The surface covered by this nanobody is a mostly helical face of an archaeal DUF86 domain-containing protein. Acidic side chains and glutamines run along it, interspersed with valine, leucine, methionine and tyrosine.

Target sequence: MGLNKQLRDVLEQLIDDTIMQSADFVNIARSFRPLVSNDADFALGIAVGEIIGGFYNYFTVMNRRVMNQEELLEMYYIIRGRAEEMKRAILGT

Starting nanobody: QVQLVESGGALVQPGGSLRLSCAASGFAVSKFGMSWYRQAPGKEREWVAAIRRYGGKTSYEDSVKGRFTISRDDARNTVYLQMNSLKPEDTAVYYCARLNRAQGSLSLYWGQGTQVTVSS

Predicted structure:
Amino acid sequence: MGLNKQLRDVLEQLIDDTIMQSADFVNIARSFRPLVSNDADFALGIAVGEIIGGFYNYFTVMNRRVMNQEELLEMYYIIRGRAEEMKRAILGT
Amino acid sequence: QVQLVESGGALVQPGGSLRLSCAASGFAVSKFGMSWYRQAPGKEREWVAAIRRYGGKTSYEDSVKGRFTISRDDARNTVYLQMNSLKPEDTAVYYCARLNRAQGSLSLYWGQGTQVTVSS
Repeated sequence: MGLNKQLRDVLEQLIDDTIMQSADFVNIARSFRPLVSNDADFALGIAVGEIIGGFYNYFTVMNRRVMNQEELLEMYYIIRGRAEEMKRAILGT
Repeated sequence: QVQLVESGGALVQPGGSLRLSCAASGFAVSKFGMSWYRQAPGKEREWVAAIRRYGGKTSYEDSVKGRFTISRDDARNTVYLQMNSLKPEDTAVYYCARLNRAQGSLSLYWGQGTQVTVSS
């Protein structure tokens, strides 16, 4: 079985919170120039990485175990389903 | 600074209703997902309901679905939990929560809670 309702809601809230920080990710991406050529893709990568790390930590603390494969795949599925929204927020920065 | 203050808890009979309030300060509730948790004596705190930011999709733990309704009033910066058809197993301290993301960790801001007791 995948993530329960509470965990899915926390993940969705974490994505919302991360979107509110889009300007920070763009600023980080710009500080890597000229090593990084696509600021928006790099910023999206930072945002996705912070969501994965934050949620993984939250899951582990709250459940006293690591996510199994089904839970990980559902997490990735949810994040991917909101990737266009995240990229739009980054580009609108 | 973020503060959450729950109120409205009371002693009620089975089948009764209550409305809980969560007064928020230090942030605009419209911009964040908000949730209710509860903790019965001797048990771990459990999730009850949540409402998403802006326009507010809601979600509920199965045992309260259809009986409880989460809502918010952005003008008053307040979140509500309307509880109908209350049962003794709903007896708990109820907490309002918001996501807290600080310095590489993820947790929840909590209020102090409000006691709901459902008893004959």

Residues are numbered sequentially along each chain, without an antibody scheme. At the start, the binder's framework lay against the target's Lys5 and Gln6, CDR1 against Met20, CDR2 along Asp9, Glu12 and Asp16, and CDR3 around Leu14. Every structure and every change in binding described here was computed, not measured. Each mutant was built on and compared with the baseline, the best design up to that point.

## Mutant 1: position 108

In CDR3, Leu108 to Trp replaced a side chain that only grazed the target's Tyr58. Predicted binding improved, and the mutation was kept. The tryptophan packed against target Val10 and hydrogen-bonded to Tyr58, suggesting that its large ring and polar NH suited this patch. Nearby, binder Arg101 traded a salt bridge with target Asp17 for a hydrogen bond to Gln21.

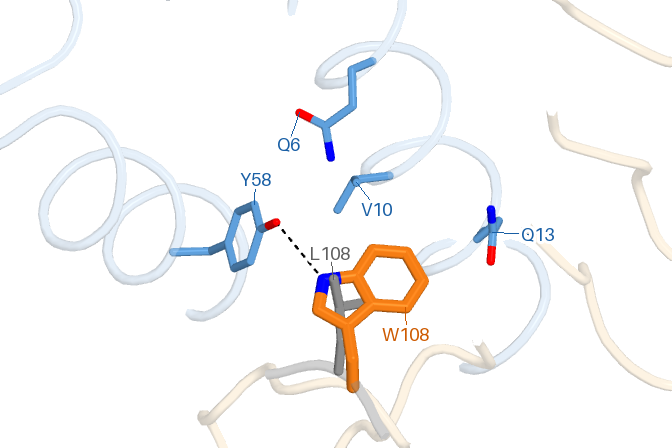
Leu108 to Trp near Val10 and Tyr58, with the old side chain gray, the new one orange and target residues blue. Dashes in these pictures mark polar contacts in a single prediction; the text follows the consensus of the predictions, so the two can differ.

## Mutant 2: position 101

Arg101 to Asn shortened a CDR3 residue that touched the target's Leu14, Gln21 and Glu50. This mutant was predicted to improve binding and became the baseline. Asparagine retained only the packing against Leu14, so the contacts do not explain the gain.

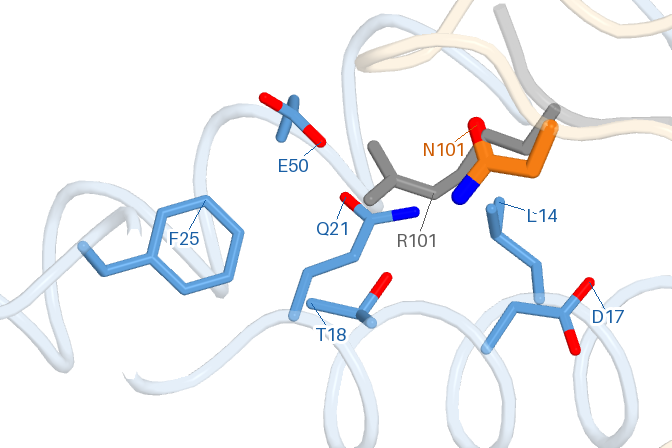
Arg101 to Asn beside target Leu14, Gln21 and Glu50.

## Mutant 3: positions 53, 101 and 108

Arg53 to Ser, Asn101 to Ser and Trp108 to Phe came together. The CDR2 arginine had formed a salt bridge with target Asp16, while the others met Leu14, Val10 and Tyr58. Predicted binding was reduced. Ser53 hydrogen-bonded to target Gln13 and Ser101 to target Asp17, but Phe108 made only glancing contact. The new bonds probably could not offset the losses, though no single mutation can be blamed.

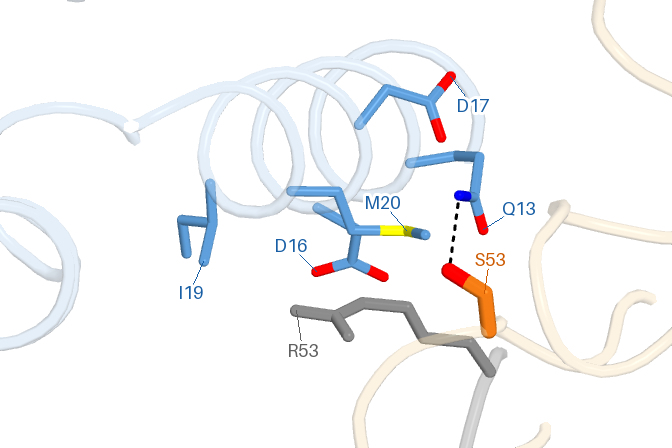
Arg53 to Ser with target Gln13 and Asp16.

## Mutant 4: position 33

Gly33 to Leu added a side chain where CDR1 had just brushed the target's Gln13. The change was predicted to impair binding. Leucine lay against target Asp9, Val10 and Gln13, but binder Phe32 lost target Met20, and binder Arg53 lost its salt bridge to Asp16. The added bulk may have displaced its neighbours.

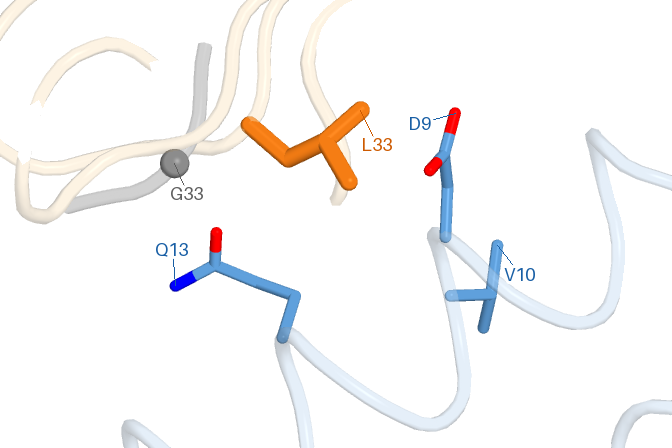
Gly33 to Leu beside target Asp9, Val10 and Gln13.

## Mutant 5: positions 53, 104 and 108

Arg53 to Ser and Trp108 to Phe, at the contacts with target Asp16, Val10 and Tyr58, were joined by Gly104 to Phe. This CDR3 glycine had skimmed target Glu50 and Gly54. Predicted binding was greatly reduced, and the binder could not be placed reliably. Crowding at position 104 is plausible, but that mutation was not tested alone.

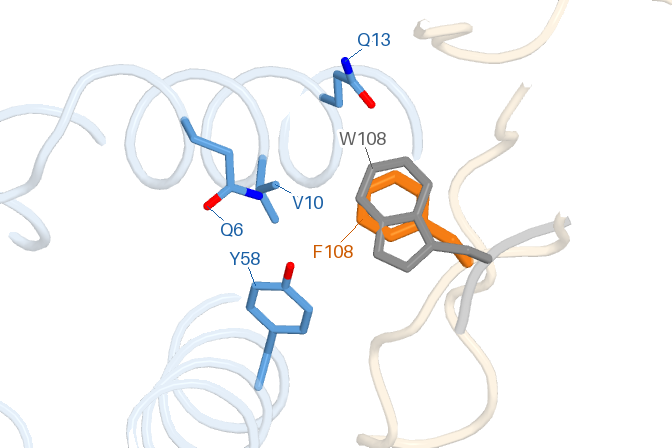
Trp108 to Phe with target Val10 and Tyr58.

## Mutant 6: position 101

Asn101 to Tyr put an aromatic ring at the contact with target Leu14. It sharply reduced predicted binding. Tyrosine still met Leu14 and hydrogen-bonded to the backbone of target Glu50, while binder Leu106 came off target Gly54. A broad, rigid ring may have disturbed the seating of CDR3.

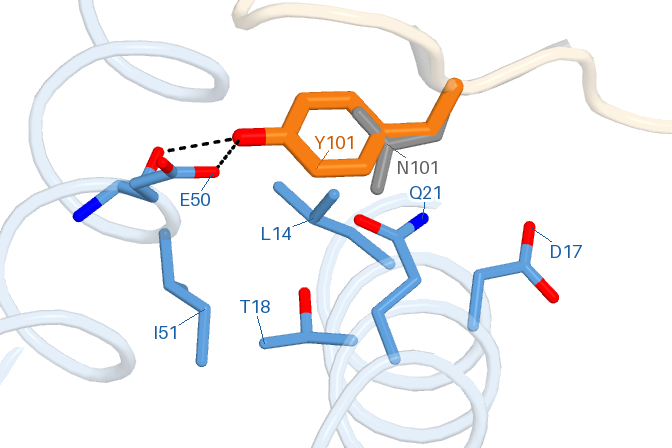
Asn101 to Tyr near target Leu14 and Glu50.

## Mutant 7: positions 101 to 103

Asn101 to Lys, Ala102 to Glu and Gln103 to Arg altered a stretch of CDR3. The asparagine had rested on target Leu14, the alanine had no consistent partner, and the glutamine scarcely reached target Glu50. Predicted binding improved, and all three entered the baseline.

Lys101 lay along the target's Leu14, Asp17 and Thr18, hydrogen-bonded to Gln21 and formed a salt bridge with Glu50. A slender hydrocarbon chain with a positive tip seems suited to this partly nonpolar, partly acidic site. Binder Glu102 and Arg103 made no lasting target contact, but may have contributed indirectly.

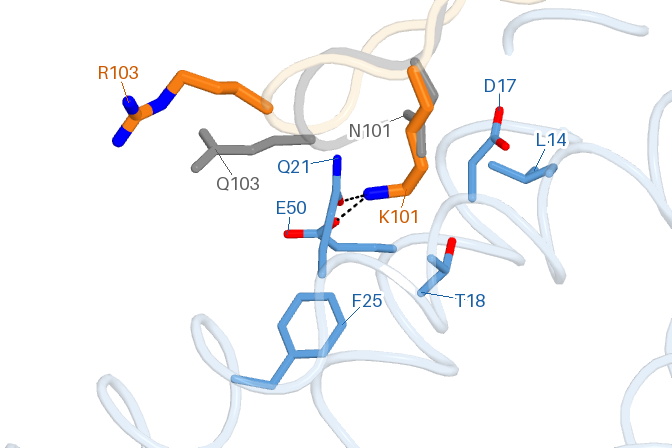
Asn101 to Lys and Gln103 to Arg with target Leu14, Asp17, Gln21 and Glu50.

## Mutant 8: position 99

Leu99 to Ile reshaped a CDR3 side chain packed against target Gln13 and Leu14. Predicted binding fell steeply, and no dependable complex emerged. Isoleucine is equally large but branches nearer the backbone, so shape probably mattered here beyond hydrophobicity.

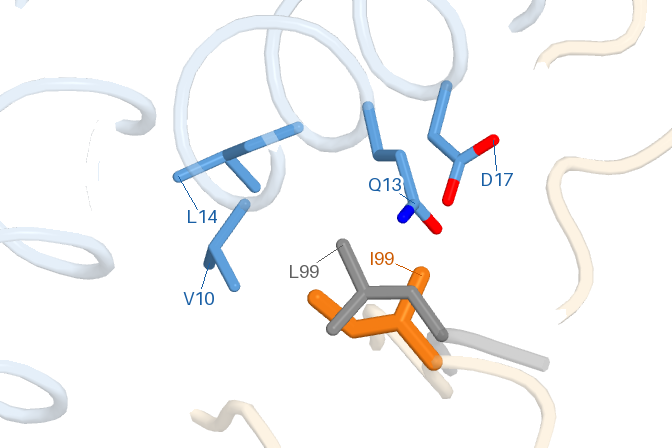
Leu99 to Ile beside target Gln13 and Leu14.

## Mutant 9: position 32

Phe32 to Ala removed the CDR1 ring that covered target Asp17 and Met20. This was predicted to impair binding severely. Alanine had no stable contact, and binder Leu99 also lost target Leu14. The ring likely supplied packing of its own while steadying the wider interface.

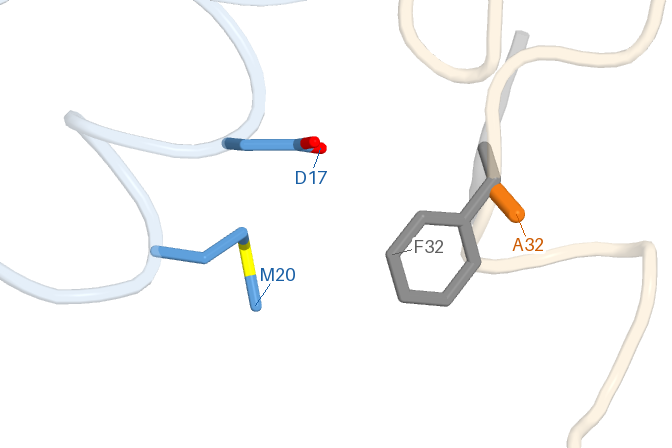
Phe32 to Ala with target Asp17 and Met20.

## Mutant 10: position 59

Ser59 to Glu placed a charge in CDR2, where serine had lightly touched target Asp9. The result was reduced predicted binding. Glutamate hardly reached target Lys5, although binder Tyr60 gained a backbone hydrogen bond to that lysine. An extra acid without a firm partner may have been unfavorable near Asp9.

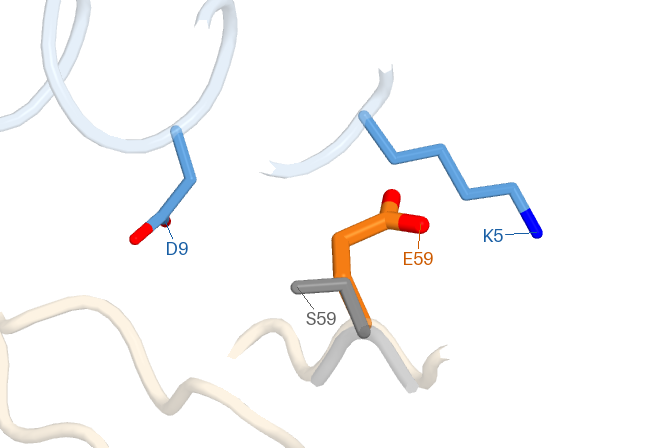
Ser59 to Glu near target Lys5 and Asp9.

## Mutant 11: position 101

Lys101 to Gly deleted the side chain that met target Leu14, Asp17, Thr18, Gln21 and Glu50. A large reduction in predicted binding followed. Glycine made only a backbone hydrogen bond to Asp17. The lost packing and salt bridge probably mattered, and the loop may also have become more flexible.

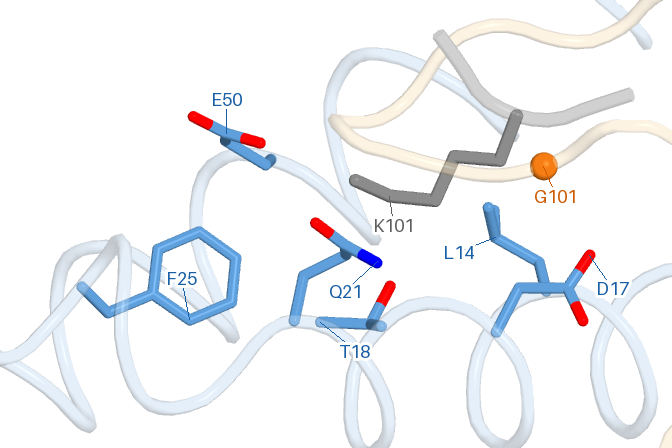
Lys101 to Gly beside target Leu14, Asp17, Gln21 and Glu50.

## Mutant 12: position 33

Gly33 to Tyr introduced a ring at the faint contact with target Gln13. Predicted binding was much reduced. Tyrosine packed against target Asp9, Val10 and Gln13 and hydrogen-bonded to Asp9, but the binder shifted and its Phe32 left target Met20. As with leucine, making room seemed to cost more than the new contacts returned.

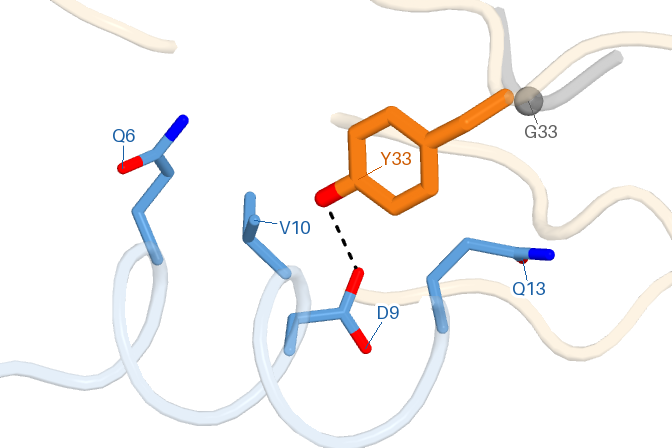
Gly33 to Tyr near target Asp9, Val10 and Gln13, with the old binder overlaid on the new pose.

## Mutant 13: position 52

Arg52 to His changed a CDR2 residue that rested on target Glu12, close to the target's like-charged Arg82. The mutation was predicted to impair binding strongly. Histidine kept the Glu12 contact, and binder Ala50 gained packing against target Asp9. These contacts leave the drop unexplained, though arginine's charge may have suited the acidic surroundings.

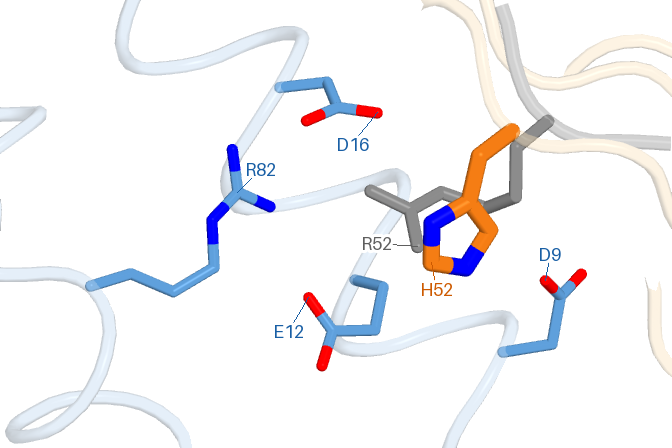
Arg52 to His with target Glu12, Asp16 and Arg82.

## Mutant 14: positions 50, 99 and 106

Ala50 to Arg, Leu99 to Asp and Leu106 to Phe were combined. The CDR2 alanine had grazed target Asp9, while the leucines covered target Gln13, Leu14, Gly54 and Tyr58. Predicted binding dropped sharply, leaving no trustworthy arrangement to inspect. A charge beside Leu14 or added bulk at the other sites could have been responsible.

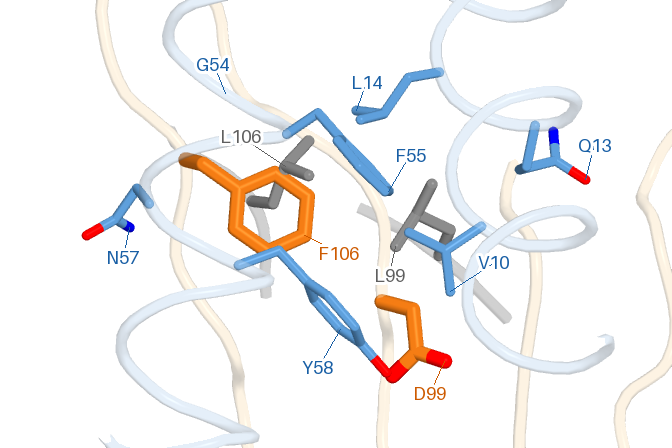
Leu106 to Phe and Leu99 to Asp near target Gln13, Leu14 and Tyr58.

## Mutant 15: position 52

Arg52 to Tyr set a neutral ring beside target Glu12 and Arg82. Predicted binding was heavily reduced. Tyrosine packed against target Asp9, Glu12 and Gln13 and hydrogen-bonded to Asp9, while binder Trp108 lost its hydrogen bond to target Tyr58. Together with histidine, this suggested a preference for a flexible, positive side chain.

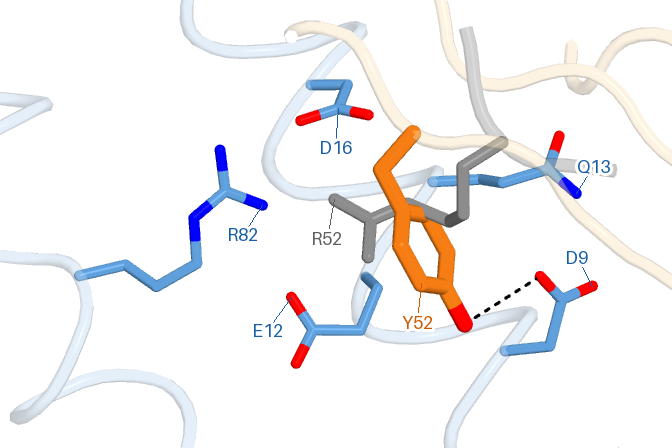
Arg52 to Tyr beside target Asp9, Glu12 and Gln13.

## Mutant 16: positions 35, 53 and 101

Ser35 to Arg accompanied Arg53 to Asn and Lys101 to Leu. The CDR1 serine had brushed target Asp9 and Gln13, the arginine had paired with target Asp16 and Glu85, and the lysine with target Glu50. The combination greatly impaired predicted binding, and the binder's placement was uncertain. Lost salt bridges and crowding at position 35 are possible causes that cannot be separated.

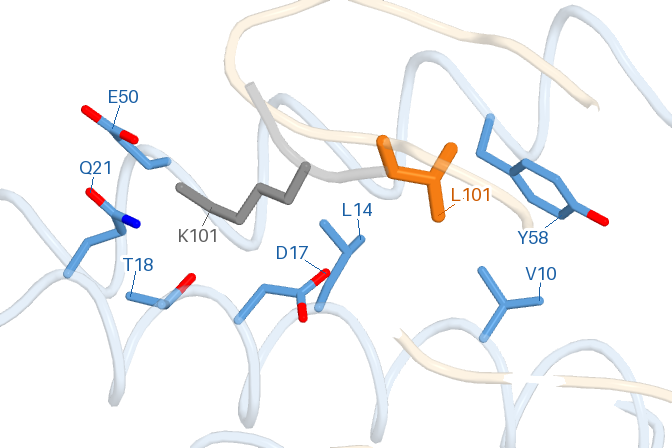
Lys101 to Leu with target Leu14, Gln21 and Glu50.

## The resulting design and its interface

Mutant 7 was the best overall, with predicted binding greatly improved over the start and an interface modelled with moderate confidence. It carried Arg101 to Lys, Ala102 to Glu, Gln103 to Arg and Leu108 to Trp.

Final nanobody: QVQLVESGGALVQPGGSLRLSCAASGFAVSKFGMSWYRQAPGKEREWVAAIRRYGGKTSYEDSVKGRFTISRDDARNTVYLQMNSLKPEDTAVYYCARLNKERGSLSWYWGQGTQVTVSS

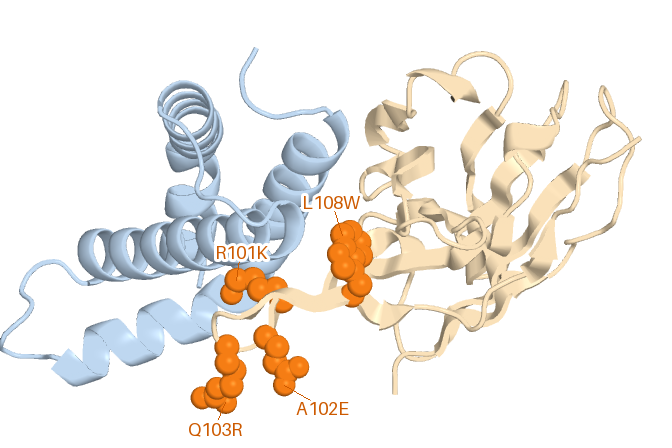
The final complex, with the target pale blue, the binder pale orange and side chains that differ from the start as orange spheres.

The predictions favor a binder that covers the target's Val10, Leu14 and Tyr58 with well-fitted hydrophobic groups: leucine at 99, tryptophan at 108 and leucine at 106, though the last was never varied alone. They also favor a ring at binder position 32 over target Met20.

Around this core, they favor long, positive side chains facing the target's acids: Lys101 toward Glu50, Arg52 beside Glu12, and Arg53, changed only in combinations, toward Asp16 and Glu85. The binder's framework residues Tyr37, Glu44, Trp47 and Asp62 also made contacts but went untested.

The predictions argue against bulk at binder position 33, isoleucine at 99, glutamate at 59, histidine or tyrosine at 52, and glycine or tyrosine at 101. Extra contacts were a poor guide when they came at the expense of existing packing.